# A nanobody against a DinB-like protein from Mucilaginibacter

The surface that this nanobody covered was mostly helical, with acidic side chains lying beside a hydrophobic patch. It belonged to our target, a DinB-like domain-containing protein from Mucilaginibacter.

Target sequence: MIQSSLTHRLKDQHRAITPIIIKLNDRQIQQHVIRGKWSIHEHIAHLAKYQPVFIDRVRKILLMDNPEFEKYSAEDDDGFEIYCAFTTYELLKKISTDREVIYNLVTKLSPDKLDRKGSHPQYGKLDILEWTEFFLLHEAHHLFAIFQLTHSII

Starting nanobody: QVQLVESGGGMVQPGGSLRLSCAASGFTLIDDDMHWVRRAPGKGPEWVSTIDARSGKTSYADSVEGRFTISRDNAKNTLYLQMNSLKPEDTALYYCAKVESLERGGFSVYWGQGTQVTVSS

Here is the predicted structure of the unmutated complex.
């Protein structure tokens, strides 16, 4: 049985991006407020690119016995730069579309499938629900970074 | 001026193959990372593949790995995408792209007009 808190966050947590940035124009969303740090747009692009990574990890856990995953880094991911080139609107649409895939993938699994594990390089063997919590916490971290940036815009 | 012109798209049945080309001008193709991107109807854009300028190392989205091959011909300043075992899900407008890092931070991207690939029975 999947806890309702998890399913609610999985369904809706990403929707927080819009109200956080609603008052900003495109120039402000793209602004590099802190030298060497991501803009709001780049955080959104990272979230959009990370969803396919999570989908792939879940699918591998379902197909393989305890697959071992490498640590993901956006700066080492060639696709990240391309996602940064998309408009914020396109990225939000991509996030919403992929989230529906993720929601259905996780919430429709039978209980015995949820016990399957994959190894994280830092956290060890995690089952699918633990991977899903990690996914949501990673997203929340970036939502908070976006929030902080909206209050640093000059 | 940087210019990218994609070609080689068309209609093909599932299981078929196509080779896309991207003619580059205004820069030397080997000096930059080059990418393929696609847009499916009603979907957001999707990164497909990259070839690294310096190493020539290639990478692929999981959805196309094992079926698609990115390559380049330095003499013709042309990028290629060989697409095998095509599926209806590969139907999209395909673009090649060059990314430019900005001095202030962030990125700028040059795109071509795209070439349509349609996979249907």
């Amino acid at each position: 049985m999947i806890q309702s808190s998890l399913t609610h966050r999985l369904k809706d947590q990403h929707r927080a991006i819009t109200p956080i940035i609603i008052k900003l124009n495109d120039r402000q969303i793209q602004q590099h407020v802190i030298r060497g740090k991501w803009s709001i747009h780049e955080h959104i692009a990272h979230l959009a690119k990370y969803q396919p990574v999570f989908i792939d990890r879940v699918r591998k856990i379902l197909l393989m016995d305890n697959p071992e995953f490498e640590k993901y880094s956006a700066e080492d991911d060639d696709g990240f730069e391309i996602y940064c080139a998309f408009t914020t609107y396109e990225l939000l649409k991509k996030i919403s579309t992929d989230r529906e895939v993720i929601y259905n993938l996780v919430t429709k699994l039978s209980p015995d499938k949820l016990d399957r594990k994959g190894s994280h390089p830092q956290y060890g063997k995690l089952d699918i629900l633990e991977w899903t919590e990690f996914f949501l916490l990673h997203e929340a971290h970036h939502l908070f970074a976006i929030f902080q940036l909206t209050h640093s815009i000059i | 001026q940087v210019q990218l012109v994609e070609s080689g798209g068309g209609m093909v049945q599932p299981g078929g193959s196509l080779r896309l080309s991207c003619a580059a001008s205004g820069f030397t193709l080997i000096d930059d990372d080059m990418h393929w991107v696609r847009r499916a109807p009603g979907k957001g854009p999707e990164w497909v593949s990259t070839i690294d300028a310096r190493s020539g190392k290639t990478s692929y989205a999981d959805s196309v790995e094992g079926r698609f091959t990115i390559s380049r011909d330095n003499a013709k300043n042309t990028l290629y995408l060989q697409m095998n075992s095509l599926k209806p899900e590969d139907t999209a407008l395909y673009y090649c792209a060059k990314v430019e890092s900005l001095e202030r931070g962030g990125f700028s991207v040059y795109w071509g007009q795209g070439t349509q690939v349609t996979v249907s029975s």

Every structure and every change in binding here was computed, and none was measured. Residues are numbered sequentially along each chain, without an antibody scheme.

In the starting model, the binder's framework residues V37, P45, W47 and W111 covered the patch formed by target I82, Y83 and F86. CDR1 and CDR2 lay near the target's D78 and E81, while CDR3 reached toward its H32. This was our first working design, and each edit was judged against the working design of the moment.

## CDR3 at the target's H32

We began with G106K, at a glycine whose backbone hydrogen-bonded to target H32. The design came out behind in the prediction. The lysine could not be placed reliably, so we can only suspect that the loop needed glycine's flexibility.

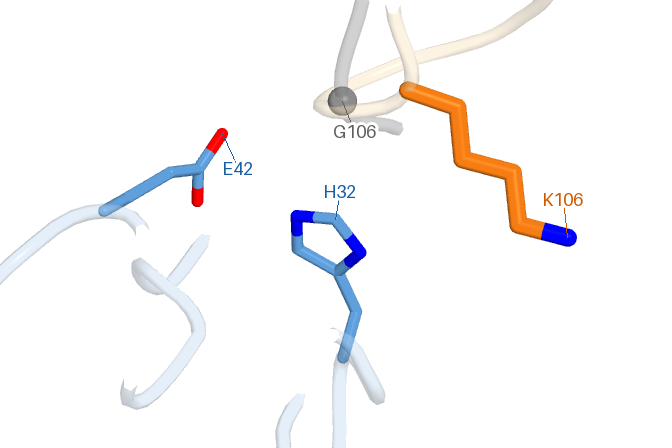
G106K is shown near target H32 and E42, with the old residue in gray, the new one in orange and the target's residues in blue. Each close-up shows one of several predicted models, with close polar atoms joined by dashes; the text follows the consensus of the predictions, so the two can differ.

R104N replaced an arginine that only grazed target H32. The result was a predicted loss. No dependable structure emerged, and so faint an original contact did not explain the cost.

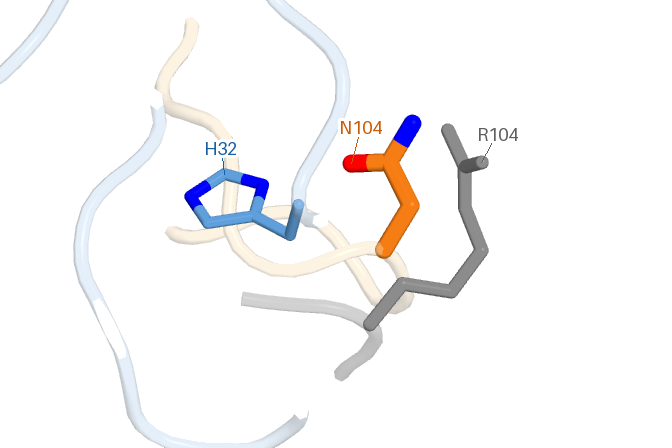
R104N is laid onto the earlier design's pose beside target H32.

Between those positions, G105H put a ring on a glycine that also just brushed target H32. It scored below the working design. The histidine's position was uncertain, but there may have been little room for it.

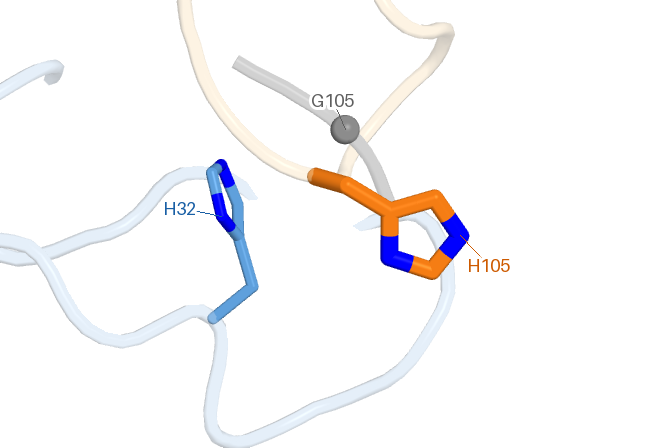
G105H is shown with target H32.

G105V gave the same glycine a branched, hydrophobic side chain. This was computed to be strongly unfavorable. The model offered no trustworthy geometry, although valine is generally ill suited to the backbone angles that glycine can adopt in turns.

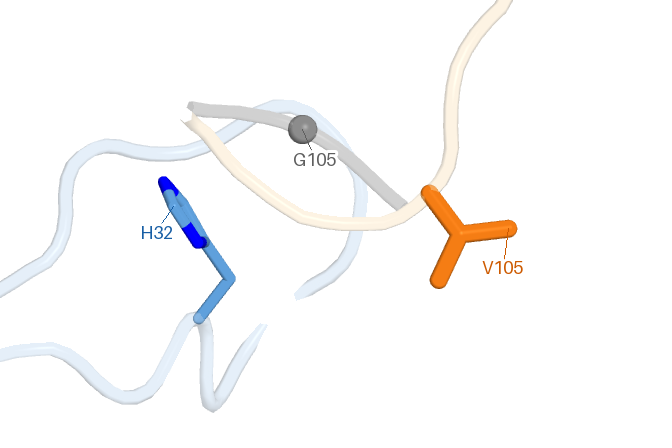
G105V is overlaid on the earlier design's pose near target H32.

What about asparagine, a polar residue common in turns? G105N was predicted to destabilize the complex. Its contacts could not be established, but hydrophobicity alone was evidently not the issue here.

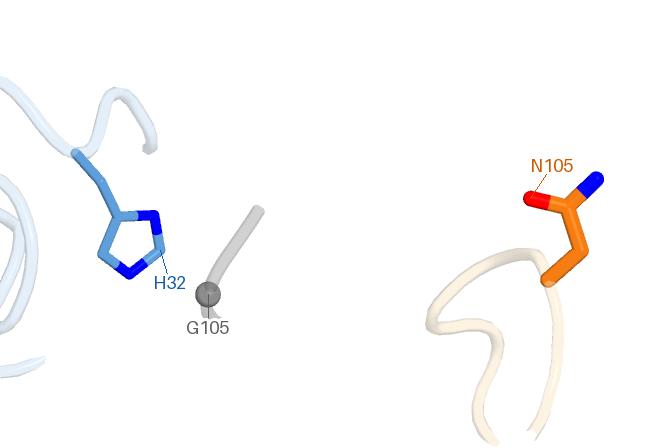
G105N is placed on the earlier design's pose with target H32.

G105S exchanged that glycine for a small serine. It came out behind, again without a reliable structure. Since every replacement had fared worse, the likeliest reading was that the loop's shape depended on having no side chain here. We still had the starting nanobody as our working design.

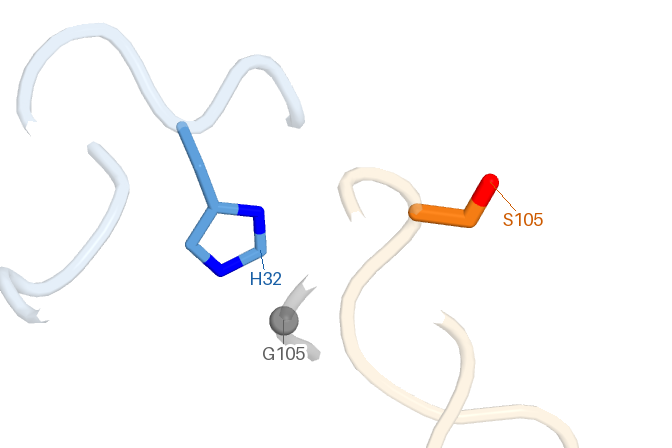
G105S is superimposed on the earlier design's pose next to target H32.

## CDR3 along the target helix

F107V shrank a side chain that rested against target E81 and C84. The prediction was essentially unchanged, so phenylalanine stayed. Valine touched target C84 and A85, while binder S59 settled against target D78 and binder D33 was no longer close to that acid. These shifts may have roughly balanced out.

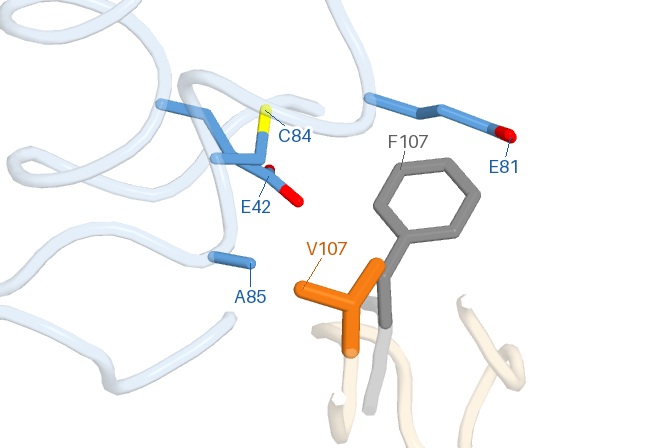
F107V is shown among target E42, E81, C84 and A85.

## CDR2 at the target's D78

S59L changed a serine that hydrogen-bonded to target D78. The edit was computed to be unfavorable. Where the leucine would sit remained unclear, but it had no hydroxyl to offer, and a greasy group was probably a poor neighbor for a carboxylate.

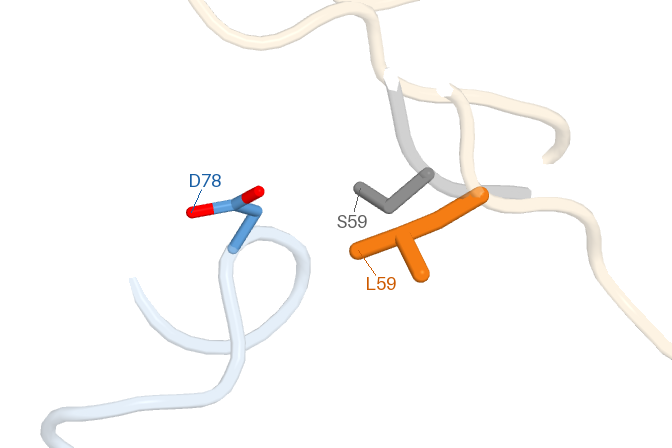
S59L is shown beside target D78.

D52R reversed the charge of an aspartate that had no consistent contact with the target. This brought a large predicted gain, and the variant became the working design. The arginine formed a salt bridge with target D78. Binder W47 now leaned on D78 too, and binder D33 was no longer near it. Arginine's length and positive charge probably let it engage an acid that aspartate could only repel.

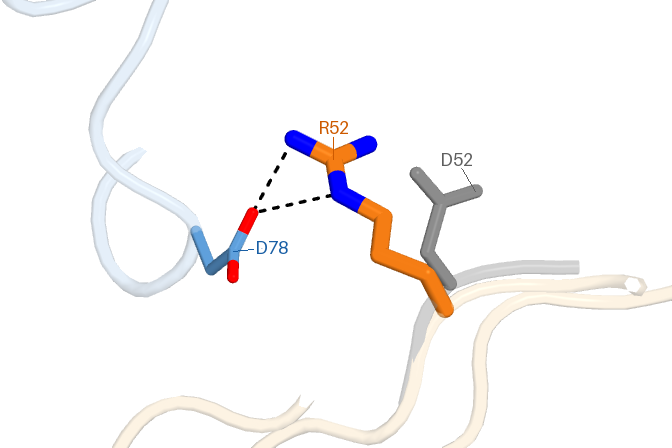
D52R is shown with target D78.

## CDR1 and CDR3 around the target's E81

In CDR1, D33N altered an aspartate that sat close to another negative charge, target E81. The design came out ahead in the prediction, and we carried it forward with D52R. The asparagine hydrogen-bonded to E81, although binder F107 lost its contact with that glutamate. An amide of nearly the same size had apparently turned repulsion into attraction.

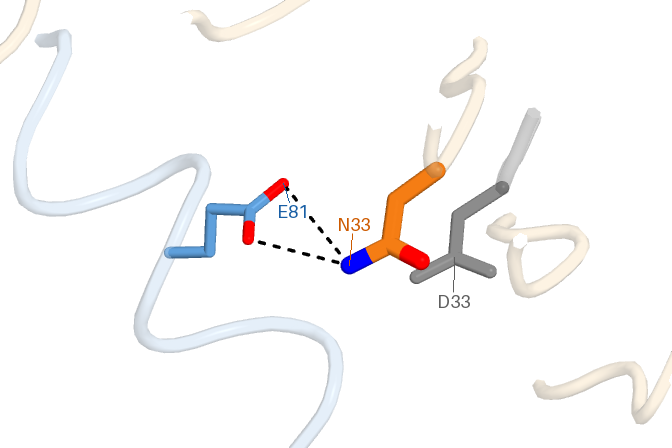
D33N is shown next to target E81.

In CDR3, S101K put a positive charge where serine had made no lasting target contact. It scored about level with the working design and was set aside. The lysine found no regular partner either, suggesting that extra positive charge did little without an acid to pair with.

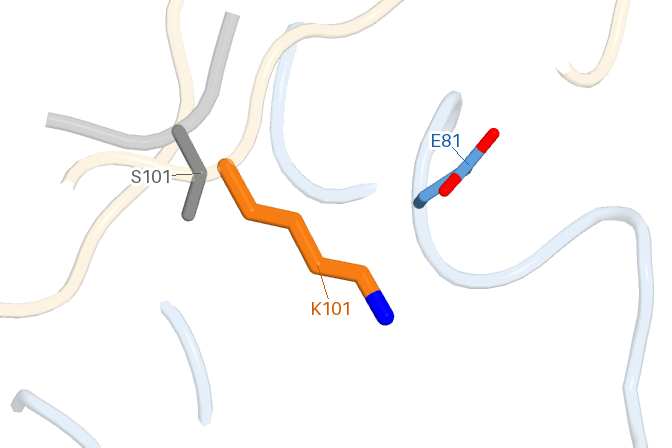
S101K is shown with target E81.

V99S, also in CDR3, replaced a valine that lay against target E81. It was predicted to stabilize the complex and joined the working design. The serine hydrogen-bonded to E81, and binder F107 regained its contact there. A small hydroxyl group probably suited the charged glutamate better than valine's methyl groups had.

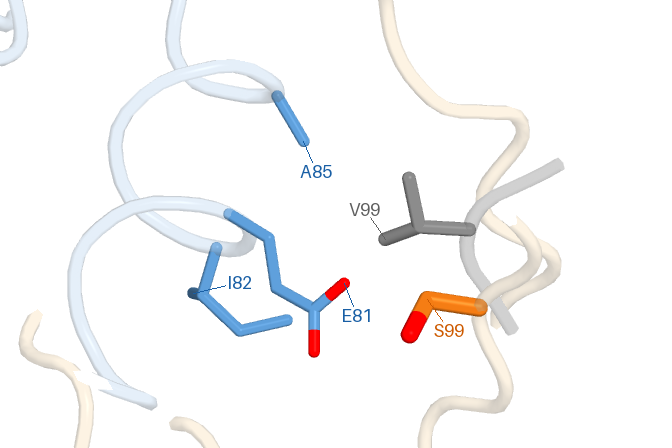
V99S is shown among target E81, I82 and A85.

S99N then swapped that serine, with its hydrogen bond to target E81, for a larger polar residue. The design scored far below the working design. Asparagine still hydrogen-bonded to E81 and also pressed against it, but binder R52 lost a hydrogen bond to the backbone of target D76. Fitting the longer amide may have shifted the binder enough to disturb CDR2.

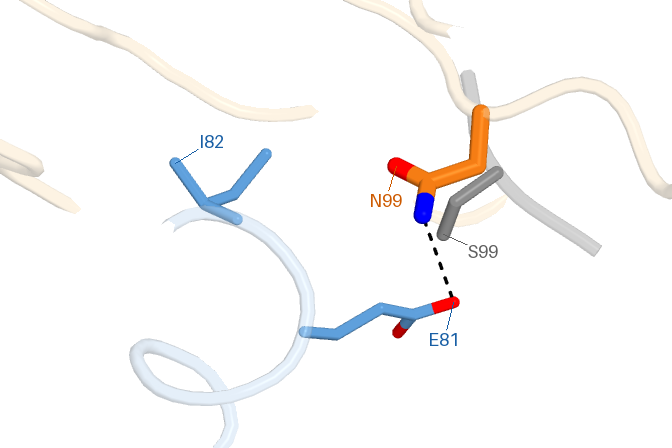
S99N is shown near target E81 and I82.

F107Y added a hydroxyl to the ring lying against target E81 and C84. Predicted binding hardly moved, and we kept phenylalanine. Tyrosine touched the same residues, so its hydroxyl seemed to contribute little.

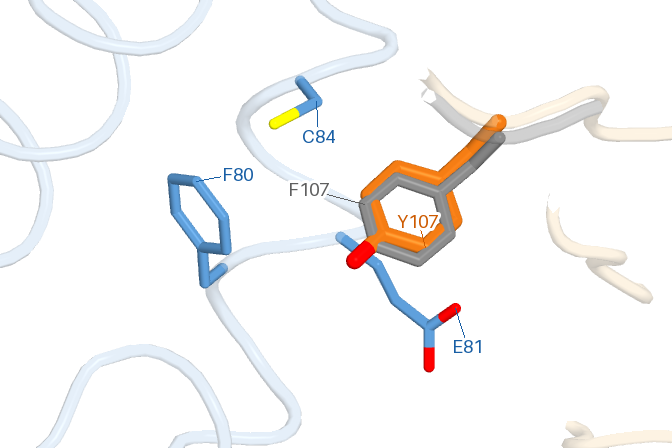
F107Y is shown with target F80, E81 and C84.

Back in CDR1, N33Y put an aromatic ring in place of the amide hydrogen-bonded to target E81. A large predicted loss followed. Tyrosine only skimmed target D78 and E81, and binder H35 no longer rested on E81. The ring was probably too bulky to reproduce the hydrogen bond, and may have unsettled its neighbor.

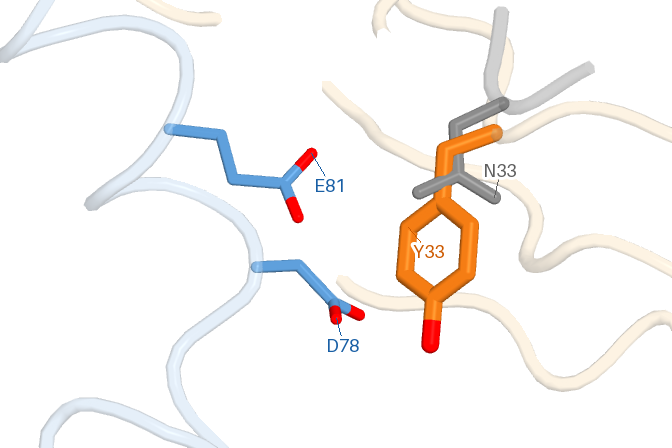
N33Y is shown beside target D78 and E81.

## The interface as a whole

The best design overall was D33N+D52R+V99S. It came out far ahead of the start in the prediction, and its interface was modelled with confidence.

Final sequence: QVQLVESGGGMVQPGGSLRLSCAASGFTLIDDNMHWVRRAPGKGPEWVSTIRARSGKTSYADSVEGRFTISRDNAKNTLYLQMNSLKPEDTALYYCAKSESLERGGFSVYWGQGTQVTVSS

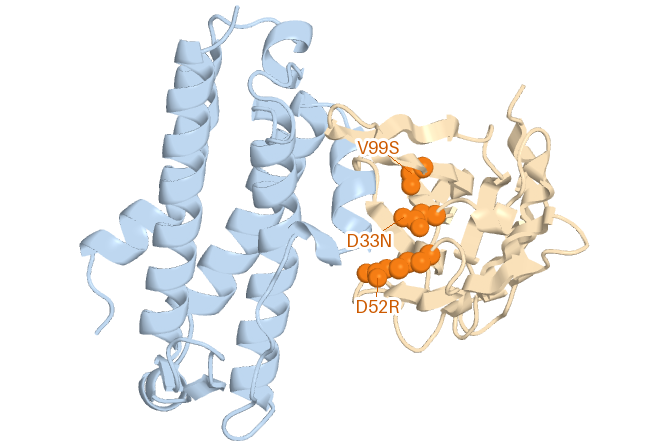
The whole final complex is shown with the target in pale blue, the binder in pale orange and the side chains of D33N+D52R+V99S as orange spheres.

So what did this target want from a binder? The predictions favored well-placed partners for its acids. Target D78 was best served by a long, positive arginine at binder position 52 and a hydrogen-bonding serine at 59. Target E81 was best served by compact, neutral donors: asparagine at binder position 33 and serine at 99.

Beside that polar cluster, binder H35, V37, P45 and W47 covered the hydrophobic patch, and binder R39 formed a salt bridge with target E90, though no edit tested these positions. Binder position 107 was tolerant, taking phenylalanine, tyrosine or valine about equally well.

The predictions argued against acids at binder positions 33 and 52, leucine at 59, and enlarging the donors to tyrosine at 33 or asparagine at 99. They also favored leaving the binder's R104, G105 and G106 alone, however lightly that stretch appeared to touch the target.